The binder covers two helical stretches and the loop between them on a DUF982 domain-containing protein from an unclassified Mesorhizobium. The helices offer leucines, a tyrosine and a histidine to pack against, the loop offers exposed backbone, and arginines are spread across the site. All structures and binding effects here come from computation and still need testing at the bench.

Target sequence: MQNPKFAPPVTVRASTDGTQTVISDIYQCSSFLLRNWPGKRGPAHRAALQACHDASADKKPVSSVRRAFAVAAREAGILVGQ

Starting antibody Fv: VH: QVQLQESGPGLVKPSETLSLTCTVSGGSVNNFMLLWGWIRQPPGKGLEWIGSIYALGISDYNPSLKSRVTISVDTSKNQFSLKMNSMTAADTAVYYCARGNLEYLSDYPDGNGPPFDYWGQGTLVTVSS VL: QSALTQPPSVSGAPGQRVAISCTGSSANSELGQYVHWYQQLPRTAPKLLIYGNSKRPSGVPDRFSGSQSGTSASLVITGLQPEDEADYFCQSLLPSTRDAVFGTGTKVTVL

Binder residues carry H: or L: for the heavy or light chain, target residues have no prefix, and numbering runs sequentially along each chain. At the start, H:F32 lies across R46, L49, Q50 and H53, H:M33 touches R46, and H:N30 hydrogen-bonds to H53. In CDR-H2, H:Y54 and H:I58 meet L34, while H:L56 rests against C52 and H53. Salt bridges join H:D60 to R35 and H:E103 to R46.

The first trial combines Y to M at position H:54 with P to S at position H:109. Here's my read on the pair: probably a loss in predicted affinity. Methionine still reaches L34, but serine gives up proline's faint contact with G39 and K40. Elsewhere, H:N30 loses its bond to H53, H:F32 leaves R46, and H:L56 leaves C52. This trial alone cannot separate the two changes, and neither is kept.

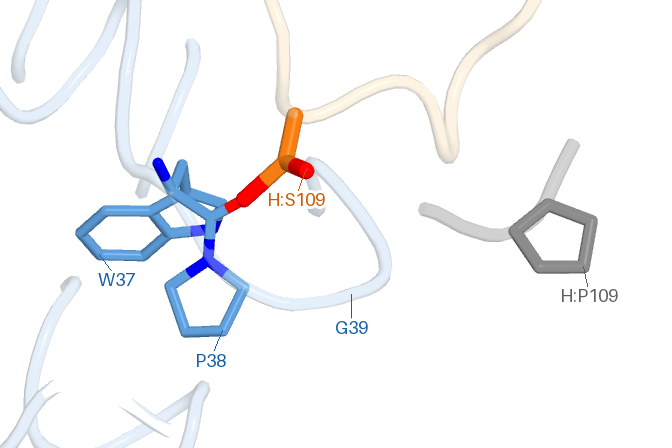
P to S at position H:109 near W37, P38 and G39, with the old binder laid onto the new pose, the old side chain gray, the new one orange and target residues blue. The close-ups each come from a single predicted structure, whose polar contacts are dashed; the description keeps to bonds found in a majority of the models.

Next come F to Y at position H:32 and L to T at position H:56. Due to these changes, the modelled interaction is undermined. Tyrosine covers the same residues as phenylalanine, whereas the shorter, more polar threonine loses leucine's hold on C52 and H53. I suspect the threonine, though a cost from the tyrosine hydroxyl cannot be excluded. The parent sequence stands.

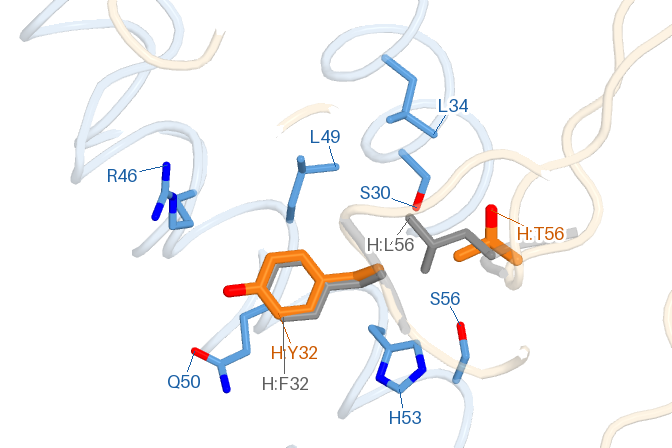
F to Y at position H:32 and L to T at position H:56, with target residues including L34, R46, L49 and H53.

Changing E to D at position H:103, in CDR-H3, is expected to leave binding about as it is. Aspartate is a methylene shorter but still forms the salt bridge with R46, perhaps because the flexible arginine accommodates either reach. Glutamate stays.

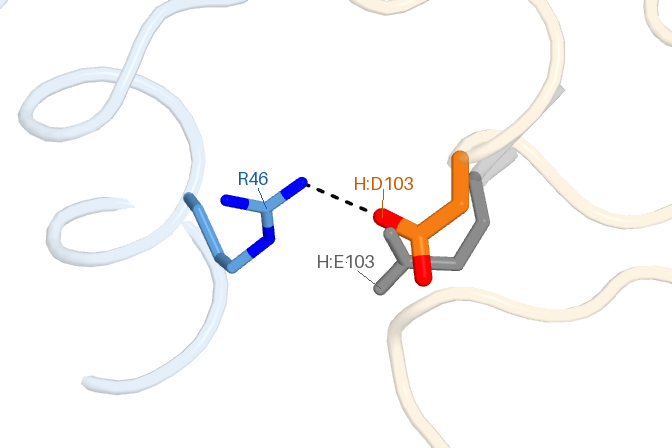
E to D at position H:103, beside R46.

Here's my read on Y to W at position H:54: probably a gain in computed affinity. Both rings sit against L34, but with tryptophan present, H:L56 also reaches L34, H:L102 meets R41, and the H:L105 backbone hydrogen-bonds to R41. The broader indole may fill this hydrophobic spot better and help seat the neighbouring loops. H:W54 enters the parent sequence.

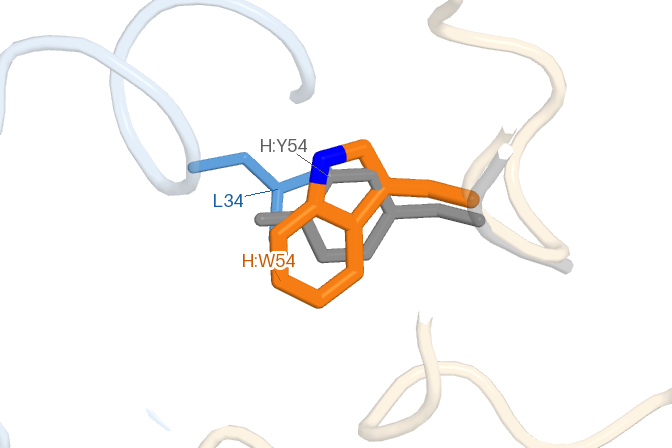
Y to W at position H:54, beside L34.

With P to S at position H:109 now made alone, the predicted interaction is essentially undisturbed. Proline leans on G39 in this parent sequence, while serine only grazes W37, P38, G39 and R41. That points toward methionine as the liability in the first trial, although the background differs. Proline is retained.

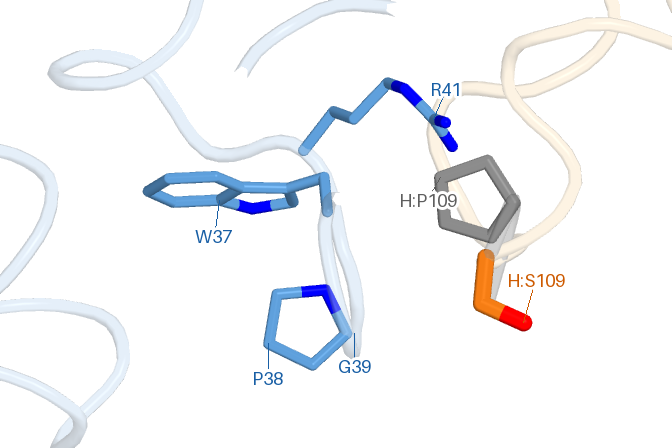
P to S at position H:109, with W37, P38, G39 and R41.

Changing D to V at position H:107 is expected to weaken binding. This CDR-H3 aspartate only brushes K40, valine makes no lasting contact, and H:L56 slips off L34. Losing a negative charge near lysine could matter, or the branched valine could alter the loop's shape, but such a faint contact does not settle it. The change is dropped.

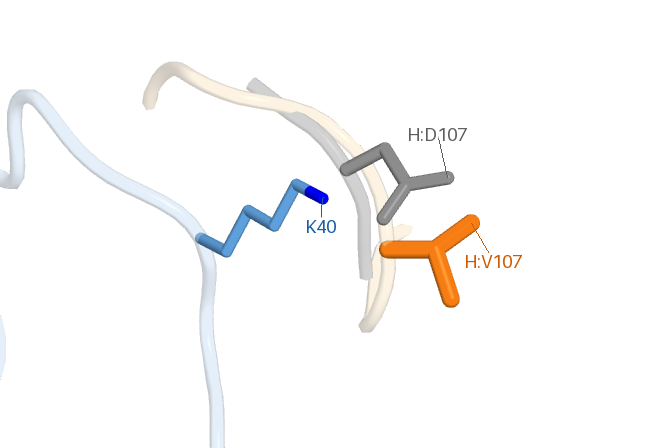
D to V at position H:107, near K40.

The next trial pairs N to D at position H:101 with D to G at position H:110. My read is a probable gain in predicted affinity. Neither residue at H:101 makes steady contact with the target. At H:110, a main-chain hydrogen bond with W37 gives way to main-chain bonds with P38 and G39. H:P109 now meets K40, and H:N112 bonds to the R35 backbone and rests against N36. Glycine's conformational freedom plausibly lets CDR-H3 follow the target loop more closely, while H:D101 preserves the net charge facing a basic surface. Neither change is tested alone, and both join the parent sequence.

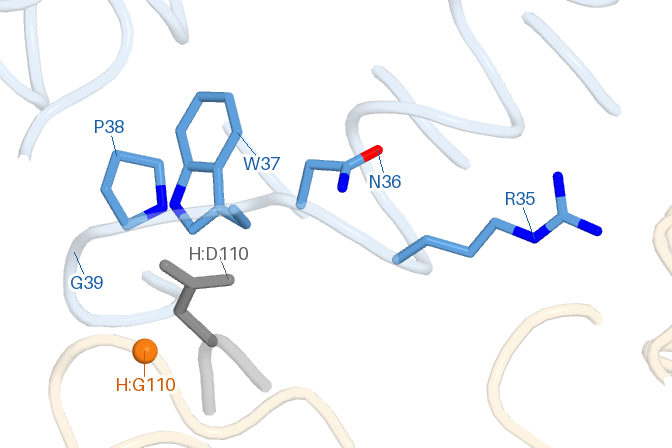
D to G at position H:110, with the target stretch from R35 to G39.

After G to P at position H:111, the modelled interaction is about as strong as before. Glycine's backbone bond to R41 is replaced by contact between proline and N36. H:N112 lets go of R35 and N36, while H:L105 settles against R41. The gains and losses seem to cancel, and glycine stays.

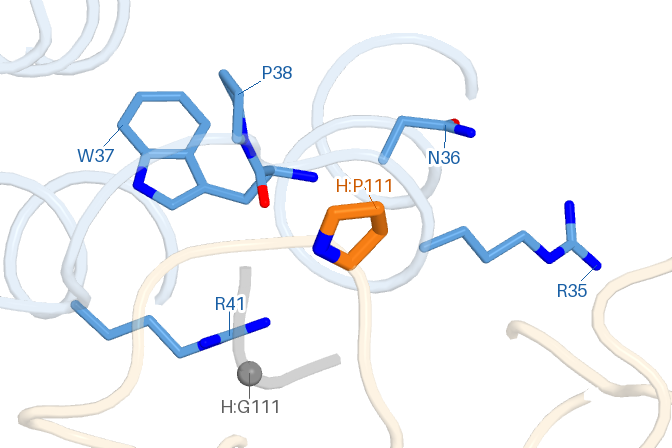
G to P at position H:111, with the old binder laid onto the new pose, near R35, N36, W37, P38 and R41.

Together, Y to Q at position H:108 and R to V at position L:98 are expected to leave binding much the same. Tyrosine skims G39 and K40, whereas glutamine bonds through its backbone to R41, which H:L105 also contacts. In CDR-L3, valine keeps arginine's packing against R35 but loses the hydrogen bond to its backbone. It also removes a positive charge close to R35, which may repay that loss. Neither change is carried forward.

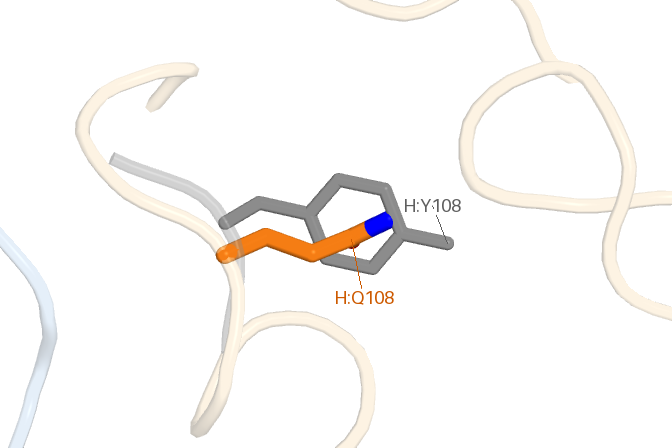
Y to Q at position H:108, with no target residue close enough to be drawn.

Here's my read on Y to S at position H:108: probably no real difference in predicted affinity. Again, glancing contact with G39 and K40 is exchanged for a backbone bond to R41. Since a small serine does about as well, the ring appears to contribute little. The parent sequence keeps tyrosine.

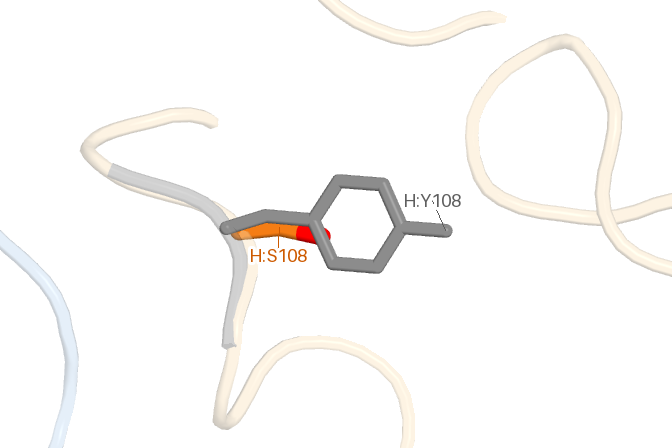
Y to S at position H:108, with no target residue within drawing distance.

Due to N to F at position H:30, the computed interaction is undermined. Phenylalanine lies against H53 but cannot supply asparagine's hydrogen bond, and H:L56 loses L34, C52 and H53. The bulky CDR-H1 ring may crowd the leucine away from the histidine they both approach. Asparagine remains.

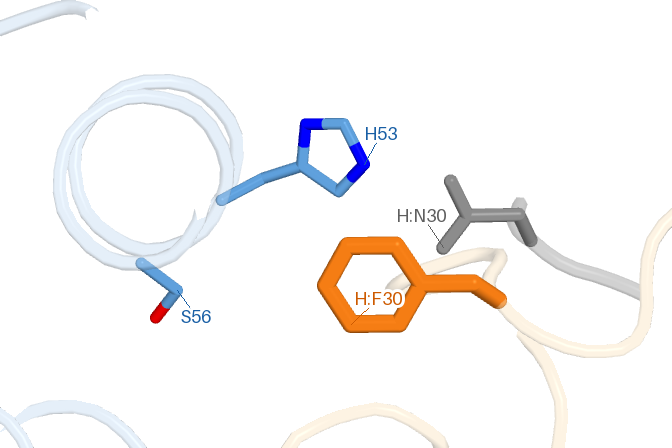
N to F at position H:30, with H53 and S56.

Changing D to A at position H:107 is expected to make little difference to binding. Alanine brushes K40 just as aspartate does. The charge therefore looks dispensable, and the earlier valine result more likely reflects bulk or branching next to the backbone. The parent sequence is unchanged.

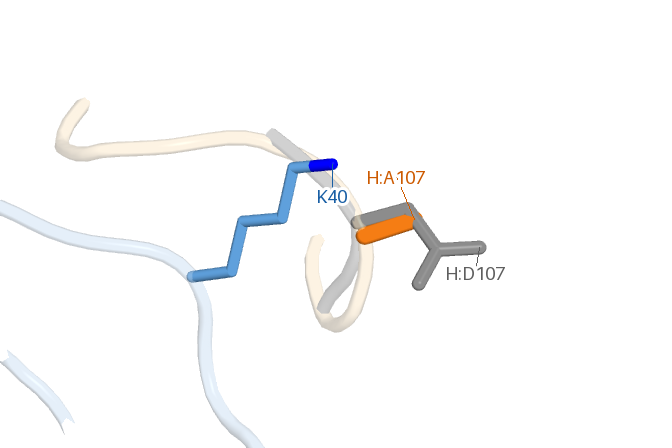
D to A at position H:107, near K40.

My read on G to E at position H:111 is probably no real shift in modelled affinity. Like proline, glutamate trades the backbone bond to R41 for contact with N36, and H:L105 picks up R41. H:G110 loses its bond with G39, and H:N112 releases R35. The new acid finds no salt bridge, and the loop seems simply to adopt a comparable arrangement. Glycine is kept.

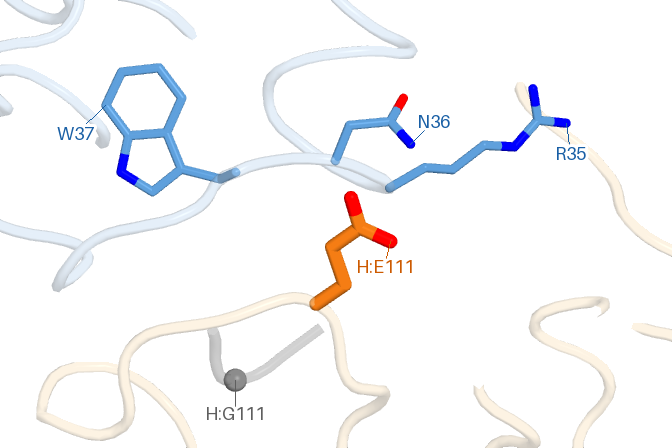
G to E at position H:111, with the old binder laid onto the new pose, near R35, N36 and W37.

Due to A to I at position H:55, the predicted interaction is reinforced. Alanine has no steady contact and isoleucine only grazes H53, but the adjacent H:L56 now also reaches S30. With so little direct contact, I infer that the larger side chain helps mainly by bracing CDR-H2 and positioning that leucine. H:I55 joins the parent sequence.

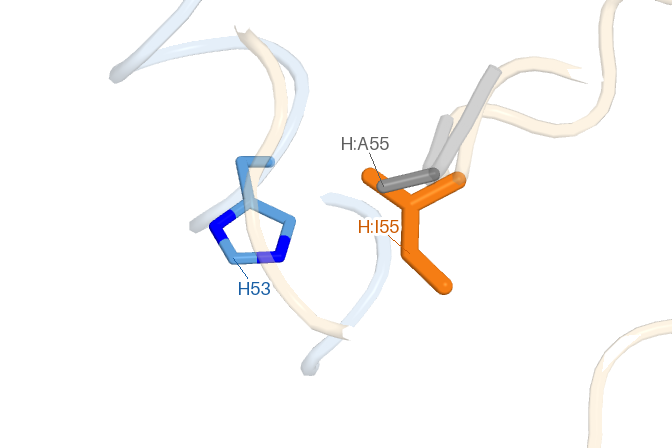
A to I at position H:55, near H53.

Changing M to Y at position H:33, in CDR-H1, is expected to weaken binding. Tyrosine keeps methionine's contact with R46 and adds L49, yet H:L56 comes off L34 and H:N112 loses its bond to the R35 backbone. A rigid ring may shift the binder where the flexible methionine can adapt. Methionine stays.

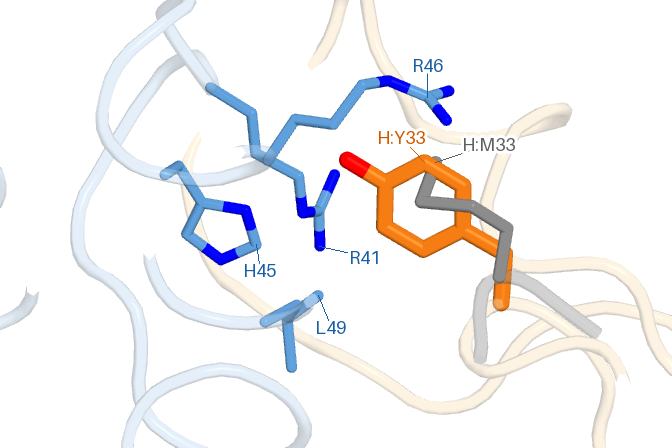
M to Y at position H:33, with R41, H45, R46 and L49.

The best design overall carries H:W54, H:I55, H:D101 and H:G110. It is predicted to bind far better than the starting antibody, and its interface is modelled with confidence.

Final sequence: VH: QVQLQESGPGLVKPSETLSLTCTVSGGSVNNFMLLWGWIRQPPGKGLEWIGSIWILGISDYNPSLKSRVTISVDTSKNQFSLKMNSMTAADTAVYYCARGDLEYLSDYPGGNGPPFDYWGQGTLVTVSS VL: QSALTQPPSVSGAPGQRVAISCTGSSANSELGQYVHWYQQLPRTAPKLLIYGNSKRPSGVPDRFSGSQSGTSASLVITGLQPEDEADYFCQSLLPSTRDAVFGTGTKVTVL

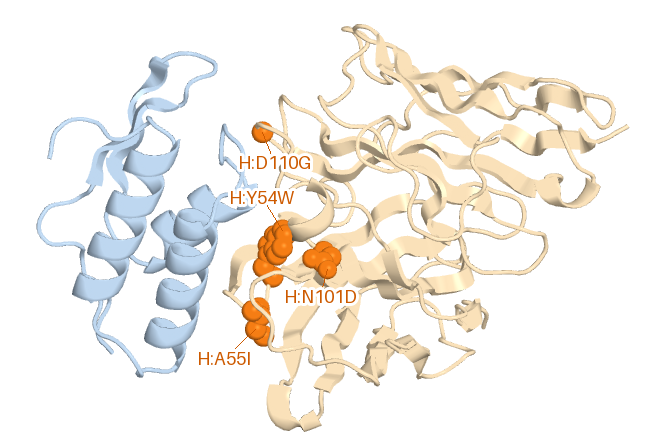
The whole final complex, with the target pale blue, the binder pale orange and side chains that differ from the start as orange spheres.

For this target, the predictions favor a hydrophobic CDR-H2 against the helices: tryptophan at H:54 on L34, isoleucine at H:55, and leucine at H:56 spanning S30, L34, C52 and H53. That leucine is the one to watch, since every trial with weaker predicted binding costs it some packing. H:I58, never varied, extends the patch over Y27, S30, S31, L34 and R35. In CDR-H1, the favored arrangement has a small hydrogen-bonding side chain at H:30 for H53, phenylalanine at H:32 along the helix, and flexible methionine at H:33.

Acids meet the helical arginines, with H:D60 at R35 and either glutamate or aspartate at H:103 for R46. The target loop is held largely through backbone hydrogen bonds from H:S106, H:G110 and H:G111, supported by H:L102, H:P109 and H:N112. Glycine at H:110 is favored in combination with aspartate at H:101, while H:108, H:109 and H:111 tolerate substitution without clear benefit. The predictions argue against the aromatic replacements tried at H:30 and H:33, against valine at H:107 and, less certainly, against methionine at H:54 or threonine at H:56.